Interviewer: The target is Tail protein, with this sequence: MAGKNQYDLSNFPYFQYKGRKSNEMGMRILKNMELVVPEPLFNVTDVDGLNRDVVMNRQKYADIDKNFPVRLFKDNEKHIAQSMREVVAWLYSEQEYSPVLFSAYDEYFYKGFPYGGAQALDENVNGLWVDFTIKFKMQPFIFRINGLDERPIRSGQVITNPEEFSSLPIVEFTIPPGSLVDAHFYINGRQFTFDVSSAGTGTFIIDSEDGIAYNKDTMVNVSSDVLITNESYSPFTLDPGRNEINYDGMTNVKITPNWRTLAV

The starting nanobody, numbered sequentially along its chain, is: DVQLVESGGGLVQPGGSLRLSCVASGFKFSLHYMGWVRQAPGKGLEWVSEINKIYLTYYADSVKGRFAISRDNAKNTLYLQMNRLKPEDTAVYYCARGEPGSGRYDYAGQGTQVTVSS

A model of the two together, with the target as the first chain:
């Protein structure tokens, strides 16, 4: 029996995590999202064998915590404690970065996960609801949803990064059958060279965020065949503003921009 | 090699429910948008639903409110929950993989038959 006084939650702001929306799980967000500025890190990150030891004040930030005070309403069919156990299983069963979307900021998504335990801040009010705070650990960047769109790019074409921070694109390209010479790709004159004699022909993907390259069809890792000659340890980036793309020795070039900006 | 294996189809009365599953292998499942398309007897393919790599969902008008697409990236599995089924939902349902950024599906499974009849 409906023994609680609750609103239809479908019109309230929500977050989405691992494919479920907080309002559909019976929760109302009680306060506007706090704005939190990521702390810049000035330390050099050093990985053995390093092509990736980058000191980038604007590129390296600490994760942020986002606190969401929520009210979990009793389901008609369940004790409030059972409803809480279901929420805990959804939010706290795995601790790995996943997309987090907020209905109030629907052009971007975060990468994060809930952590730090969920203690009730207030006891049950006649068993009708419980209030608690969800603490998310979030990466310091948020990503444009439209930055997930892959774009065909012709050599000489310019693509414009709409954000104030560099992004880490995914680049797909094809090495034509019969090619025997290295291929080259340039972003504003910064170059990588693809070792065709070692990697072979076919369609390849370079994922700059994960730092890997592979053959799209066979899934064979070809990361060792990608040489960044201008900076032996920097990933390729799409800098703020204009990015002129040039390439030779490859066809069917496509870029997924992964536009990003600092989380707040 | 890319594999998409659908299951969960069957015979159901009007108003009933079915849950379709699609297990994927041979590619990075989490990097692709995924969808369901269906083919009724004697008709062409009809797009049903899609879910992208950040869990945003889209539906054809004919199924909106009755069907729910979901994905479990840890299990490389796509789902379609079909509720309040109607005879016009009778079709072979195919799980389909989207090519990143193309807006098109580049691979589909063998399909699973859904029959809605009294």
């Amino acid at each position: 029996m409906a023994g609680k006084n609750q609103y239809d939650l479908s019109n309230f702001p929500y977050f989405q995590y691992k494919g479920r929306k907080s309002n559909e799980m019976g929760m109302r967000i009680l306060k506007n999202m706090e704005l939190v500025v990521p702390e810049p890190l000035f330390n050099v990150t050093d990985v053995d064998g390093l092509n990736r030891d980058v000191v980038m004040n604007r590129q390296k930030y600490a994760d942020i915590d986002k606190n969401f005070p929520v009210r979990l309403f009793k389901d008609n069919e369940k004790h409030i404690a059972q409803s809480m156990r279901e929420v805990v299983a959804w939010l706290y069963s795995e601790q790995e970065y996943s997309p987090v979307l907020f209905s109030a900021y629907d052009e971007y998504f975060y990468k994060g996960f809930p952590y730090g335990g969920a203690q009730a801040l207030d006891e049950n009010v006649n068993g009708l609801w419980v209030d608690f705070t969800i603490k998310f650990k979030m990466q310091p960047f948020i990503f444009r949803i439209n930055g997930l769109d892959e774009r065909p790019i012709r050599s000489g074409q310019v693509i414009t990064n709409p954000e104030e921070f560099s992004s880490l694109p995914i680049v797909e390209f094809t090495i034509p059958p019969g090619s025997l010479v290295d291929a080259h790709f340039y972003i504003n004159g910064r170059q990588f060279t693809f070792d065709v004699s070692s990697a072979g022909t076919g369609t390849f993907i370079i994922d700059s965020e994960d730092g890997i390259a592979y053959n799209k069809d066979t899934m064979v890792n070809v990361s060792s065949d990608v040489l960044i000659t201008n900076e032996s340890y920097s990933p390729f980036t799409l800098d703020p503003g204009r990015n002129e793309i040039n390439y030779d020795g490859m066809t069917n070039v496509k870029i997924t921009p992964n536009w990003r900006t600092l989380a707040v | 090699d890319v594999q998409l294996v659908e299951s969960g189809g069957g015979l159901v009365q009007p108003g009933g429910s079915l849950r379709l599953s699609c297990v994927a292998s041979g590619f990075k499942f989490s990097l692709h948008y995924m969808g369901w398309v269906r083919q009724a007897p004697g008709k062409g393919l009809e797009w049903v639903s899609e879910i992208n790599k950040i869990y945003l969902t889209y539906y054809a008008d004919s199924v909106k409110g009755r069907f729910a697409i979901s994905r479990d990236n840890a299990k490389n599995t796509l789902y379609l929950q079909m509720n309040r089924l109607k005879p016009e939902d009778t079709a072979v349902y195919y799980c389909a993989r989207g090519e990143p950024g193309s807006g098109r599906y580049d691979y589909a499974g063998q399909g699973t038959q859904v029959t809605v009849s009294s």

Designer: All structures and binding changes here are computed predictions, not laboratory measurements.

Interviewer: The first mutant changes the binder's tyrosine 55 to alanine and glycine 101 to alanine. What happens?

Designer: Tyr55 makes a backbone hydrogen bond to target Gln16 and rests against Lys18, Gly19 and Pro99, while Gly101 grazes target Glu150. Computed binding goes down, and the mutant has no reliable placement. Lost packing at 55 may be responsible, but the two edits cannot be separated. The start remains the baseline.

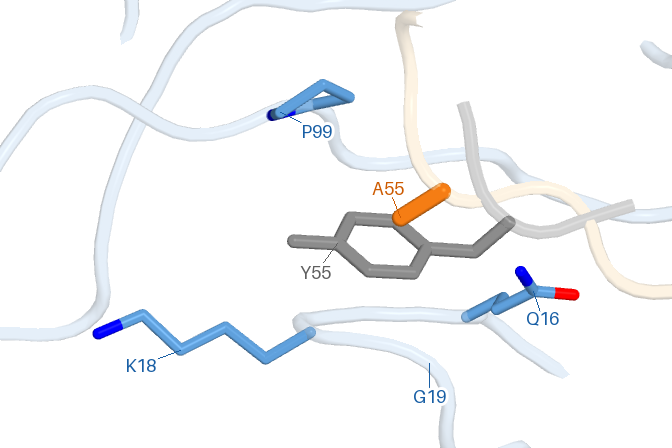
Tyrosine 55 to alanine near target Gln16, Lys18, Gly19 and Pro99, with the old side chain gray, the new one orange and target residues blue. Throughout, dashed lines are the polar contacts of just the one model drawn; only those that persist from model to model count as bonds in the text.

Interviewer: What about lysine 28 to phenylalanine with serine 102 to lysine?

Designer: Lys28 lies against target Tyr214 and Met219, and Ser102 has no lasting contact. This mutant ranks higher and becomes the baseline. Phe28 meets the same two residues, while Lys102 finds no steady partner here. An aromatic ring plausibly suits that hydrophobic patch better than a charged chain, though either edit could contribute.

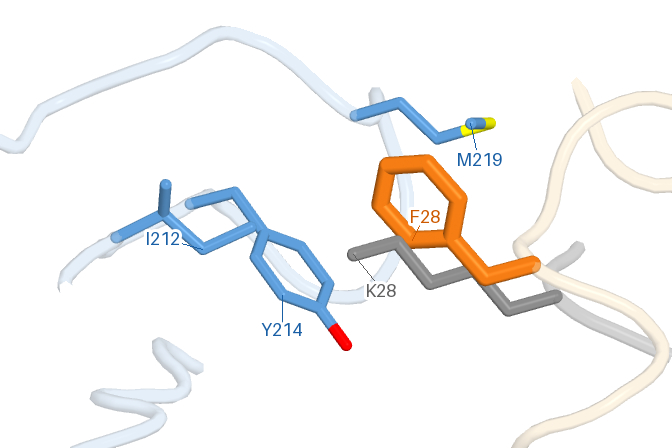
Lysine 28 to phenylalanine beside target Ile212, Tyr214 and Met219.

Interviewer: And tyrosine 55 to threonine with proline 100 to lysine?

Designer: Tyr55 has the contacts I described, and Pro100 leans on target Glu150. The predicted effect is strongly negative, so neither edit stays. With no dependable pose, I can only suggest that threonine is too short or that losing proline loosens its loop.

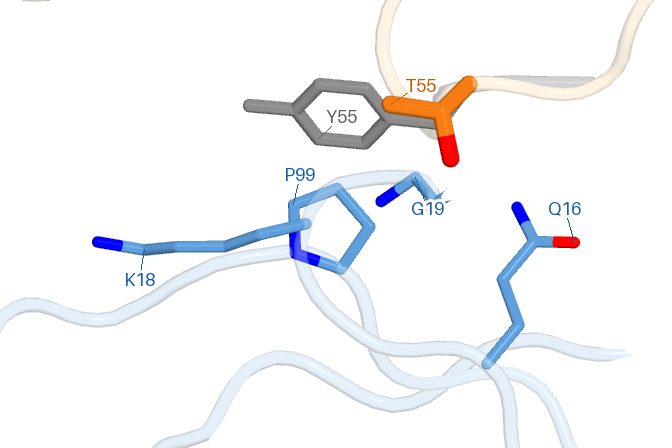
Tyrosine 55 to threonine, laid onto the baseline's pose, with target Gln16, Lys18, Gly19 and Pro99.

Interviewer: How do phenylalanine 27 to tryptophan and isoleucine 54 to leucine fare?

Designer: Phe27 only brushes target Met219, whereas Ile54 nestles among target Pro99, Phe109, Ile145 and Leu148. The mutant ranks far lower and cannot be placed with confidence, so the baseline holds. Leucine is similarly hydrophobic but branches differently, so shape may matter at 54. Tryptophan's bulk could also be at fault.

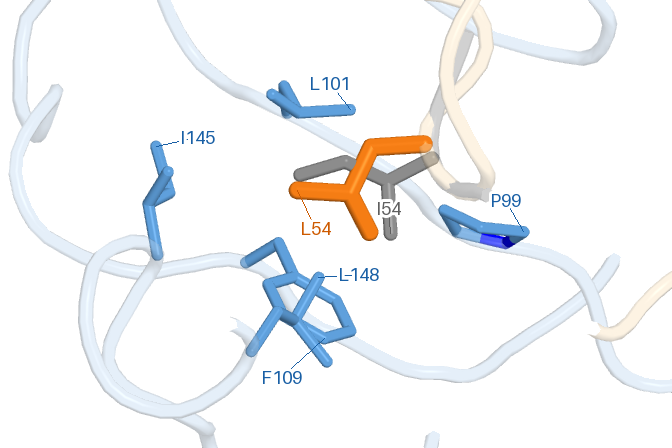
Isoleucine 54 to leucine among target Pro99, Leu101, Phe109, Ile145 and Leu148.

Interviewer: What does tyrosine 33 to serine do alone?

Designer: Tyr33 has no stable contact with the target. Computed binding goes up, and the edit joins the baseline. Ser33 has no partner either, but binder Val2 now meets target Asp217, and binder His32 and Arg97 meet target Lys216, while binder Pro100 leaves target Glu150. The smaller residue may let the neighbouring loops settle differently.

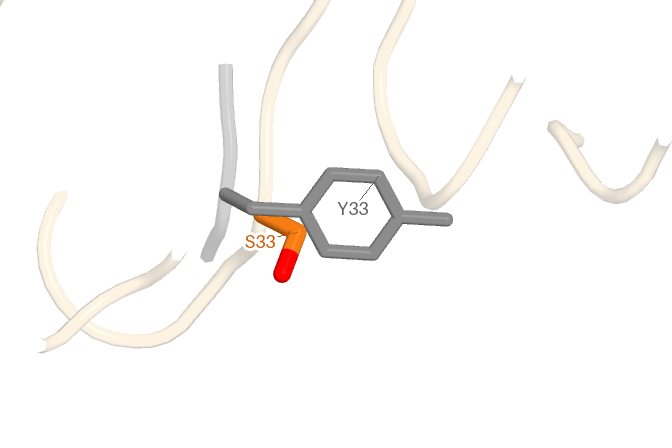
Tyrosine 33 to serine, with no target residue near enough to draw.

Interviewer: Take phenylalanine 28 to valine with histidine 32 to aspartate.

Designer: Phe28 covers target Tyr214 and Met219, and His32 sits against target Lys216. The pair ranks lower and is dropped. Val28 just reaches Met219, and Asp32 forms no steady contact, despite a charge that could complement Lys216. Binder Glu99 also approaches the like-charged target Asp149. Reduced packing is a likely cause.

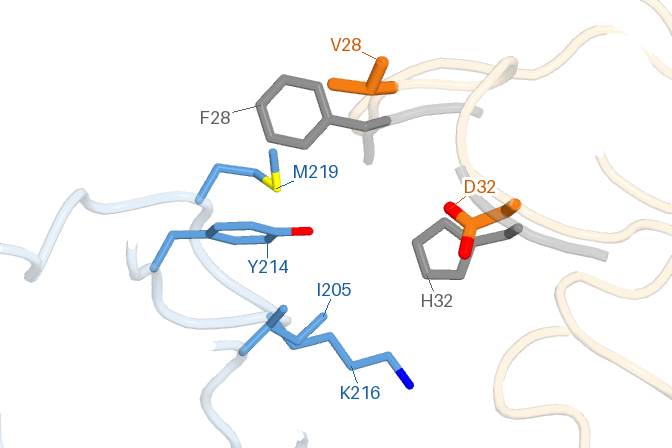
Phenylalanine 28 to valine and histidine 32 to aspartate, with target Ile205, Tyr214, Lys216 and Met219.

Interviewer: What about arginine 104 to lysine?

Designer: Arg104 donates a hydrogen bond to the backbone of target Glu150. Computed binding is essentially unchanged, and the baseline keeps arginine. Lys104 merely skims Glu150, which suggests that the bond contributes little.

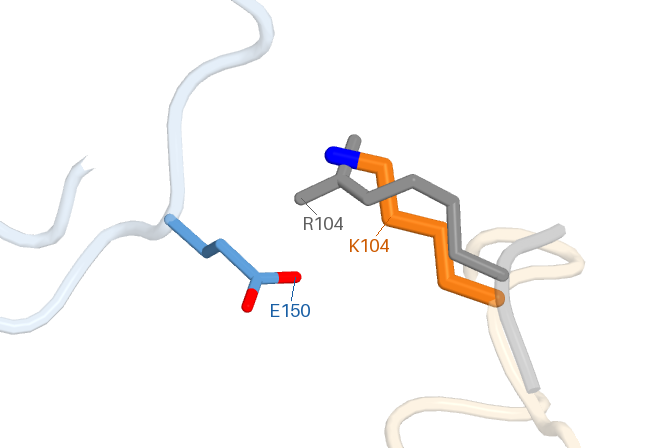
Arginine 104 to lysine beside target Glu150.

Interviewer: And phenylalanine 27 to isoleucine with phenylalanine 28 to isoleucine?

Designer: Phe27 lightly touches target Lys216 and Met219, and Phe28 lies on target Tyr214 and Met219. The predicted effect is negative, so both rings stay. Ile28 keeps both partners, but Ile27 brushes only Met219, and binder His32 loses target Lys216. Hydrophobicity alone seems insufficient in this loop.

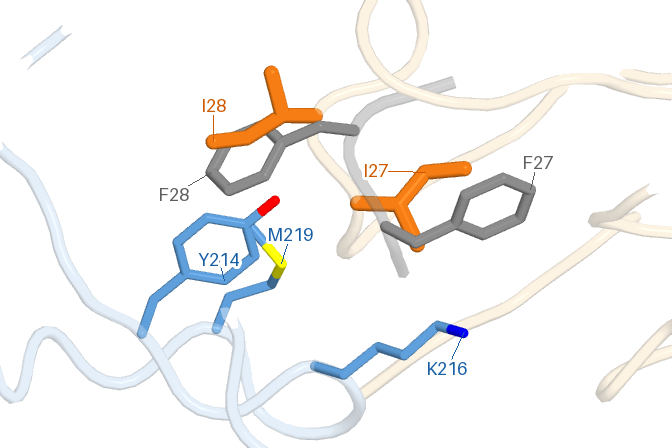
Phenylalanine 27 to isoleucine and phenylalanine 28 to isoleucine, with target Tyr214, Lys216 and Met219.

Interviewer: How does leucine 56 to aspartate fare?

Designer: Leu56 presses against target Leu101 and Ile145. Computed binding goes down sharply, no trustworthy pose emerges, and leucine is retained. This single edit probably fails because burying a carboxylate against hydrophobic side chains strips away its water without supplying a partner.

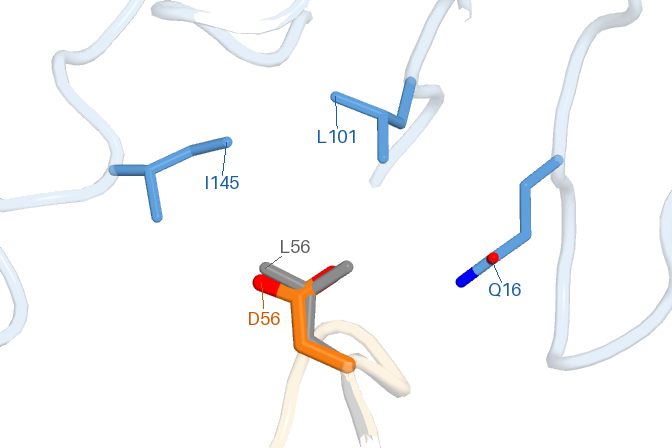
Leucine 56 to aspartate, laid onto the baseline's pose, with target Gln16, Leu101 and Ile145.

Interviewer: What comes of tyrosine 55 to arginine with tyrosine 58 to phenylalanine?

Designer: In this baseline Tyr55 rests on target Lys18 and Gly19, and Tyr58 makes no consistent contact. The mutant ranks far lower and is set aside. Its placement is uncertain, so the contacts cannot tell us which edit is responsible.

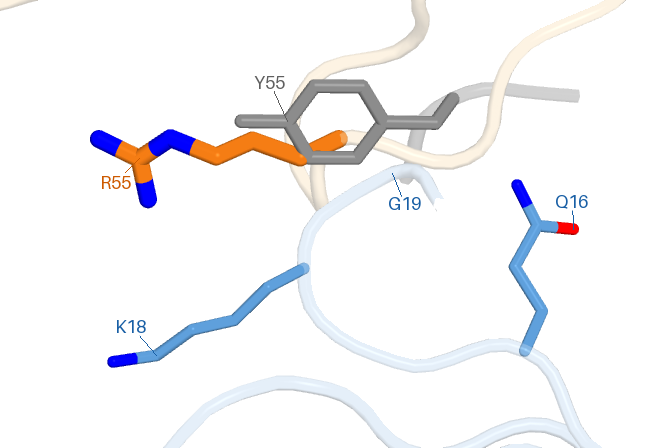
Tyrosine 55 to arginine near target Gln16, Lys18 and Gly19.

Interviewer: Consider leucine 31 to isoleucine with isoleucine 54 to phenylalanine.

Designer: Leu31 grazes target Tyr214. Ile54 makes a backbone hydrogen bond to target Gln16 and fits against Pro99, Phe109 and Leu148. The predicted effect is large and negative, leaving the baseline as it is. There is no reliable pose to inspect, but a ring may crowd the space around 54. The edit at 31 could matter too.

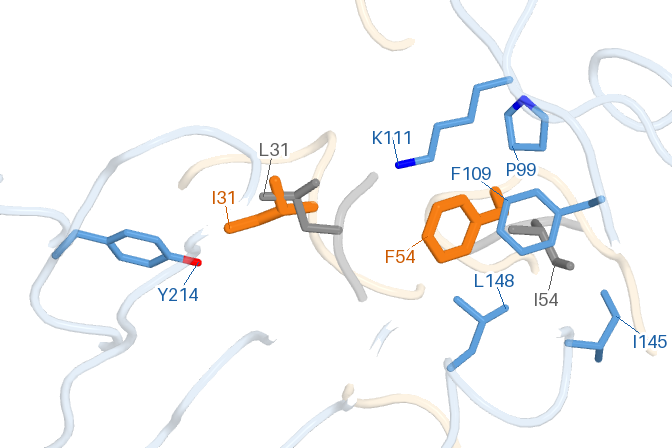
Isoleucine 54 to phenylalanine and leucine 31 to isoleucine, with target Pro99, Phe109, Ile145, Leu148 and Tyr214.

Interviewer: And isoleucine 54 to valine with aspartate 106 to tryptophan?

Designer: Ile54 sits as before, and Asp106 forms a salt bridge with target Lys216. Computed binding goes far down, with no convincing pose, and both edits are discarded. Valine may underfill the hydrophobic site, and tryptophan cannot make the salt bridge. Either could explain the loss.

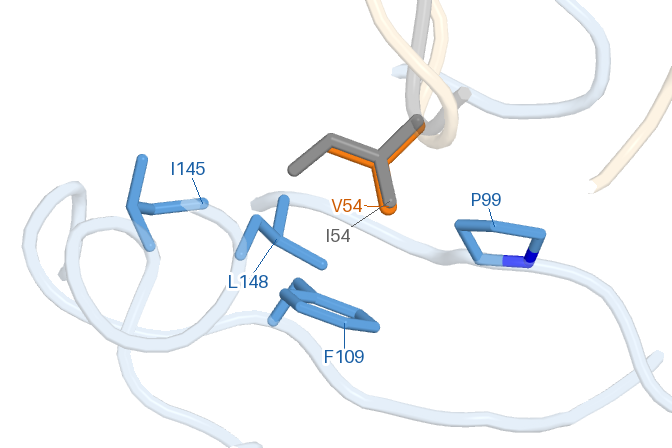
Isoleucine 54 to valine among target Pro99, Phe109, Ile145 and Leu148.

Interviewer: What about leucine 31 to lysine with glycine 101 to arginine?

Designer: Leu31 has only its glancing contact with target Tyr214, and Gly101 has no steady one. The mutant ranks higher and is the new baseline. Lys31 forms salt bridges with target Asp207 and Asp210, while Arg101 stays unpaired. Those bridges are the likeliest reason, although the edit is not isolated, and the gain comes despite binder Glu99 nearing target Asp149.

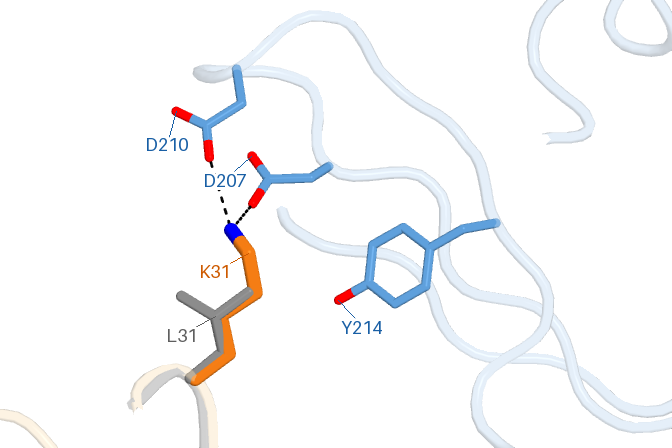
Leucine 31 to lysine with target Asp207, Asp210 and Tyr214.

Interviewer: How do phenylalanine 28 to lysine and lysine 31 to asparagine compare?

Designer: Phe28 rests on target Tyr214 and Met219, and Lys31 holds those salt bridges. This mutant ranks far lower, so the baseline stands. Lys28 only skims target Asp210 and Met219, and Asn31 brushes Tyr214. Binder Val2 and His32 lose their packing, though Arg104 regains its bond to target Glu150. Giving up ring packing and charge pairing together probably weakens this whole side.

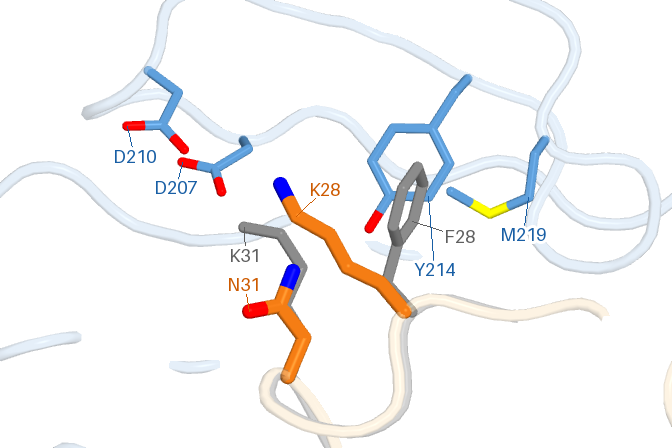
Phenylalanine 28 to lysine and lysine 31 to asparagine, with target Asp207, Asp210, Tyr214 and Met219.

Interviewer: And tyrosine 55 to arginine with tyrosine 107 to threonine?

Designer: Tyr55 has its backbone bond to target Gln16 and lies against Lys18 and Gly19, while Tyr107 just reaches target Asp217. Computed binding stays about level, and the baseline is kept. Arg55 preserves the bond but not the packing, and Thr107 has no steady partner. Binder Glu99 and Arg104 gain hydrogen bonds to the backbone of target Glu150, which may compensate. The earlier drop with Arg55 may therefore reflect Phe58 or the different baseline.

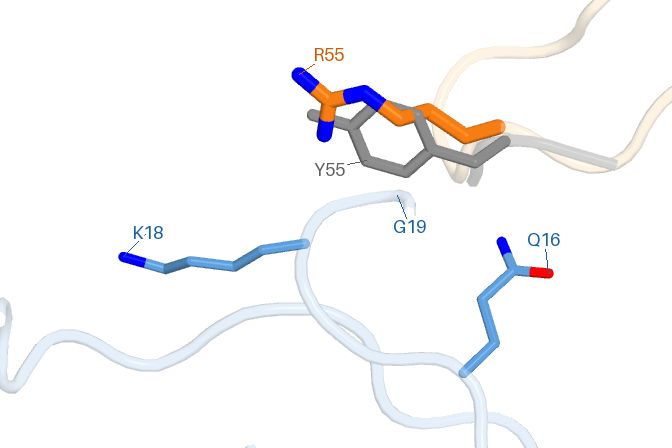
Tyrosine 55 to arginine beside target Gln16, Lys18 and Gly19.

Interviewer: Which design is best overall?

Designer: The one carrying Phe28, Lys31, Ser33, Arg101 and Lys102. It ranks far higher than the start, and its predicted interface is confident. Its sequence is: DVQLVESGGGLVQPGGSLRLSCVASGFFFSKHSMGWVRQAPGKGLEWVSEINKIYLTYYADSVKGRFAISRDNAKNTLYLQMNRLKPEDTAVYYCARGEPRKGRYDYAGQGTQVTVSS

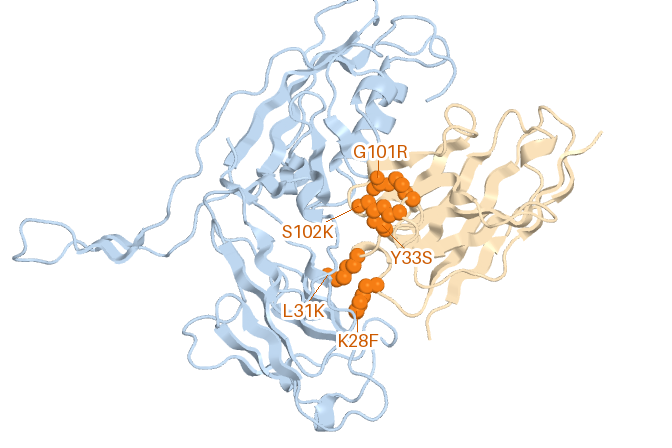
The whole final complex, with the target pale blue, the binder pale orange and side chains that differ from the start as orange spheres.

Interviewer: So what does this target want from a binder?

Designer: The predictions favor covering two hydrophobic patches: binder Ile54 and Leu56 against target Pro99, Leu101, Phe109, Ile145 and Leu148, and an aromatic residue at binder position 28 against target Tyr214 and Met219. Around them they favor complementary charges, with binder Lys31 facing target Asp207 and Asp210. The final model also pairs binder Arg97, Lys102 and Asp106 with target Asp217, Asp149 and Lys216, respectively. Small serine suits binder position 33. Position 55 bonds to target Gln16 through the backbone and takes tyrosine or, in one setting, arginine.

The clearest thing to avoid in the binder is aspartate at 56. Less certainly, because the edits come in pairs, the predictions disfavor reshaping Ile54, shrinking Tyr55, or removing the ring at 28 or the positive charge at 31.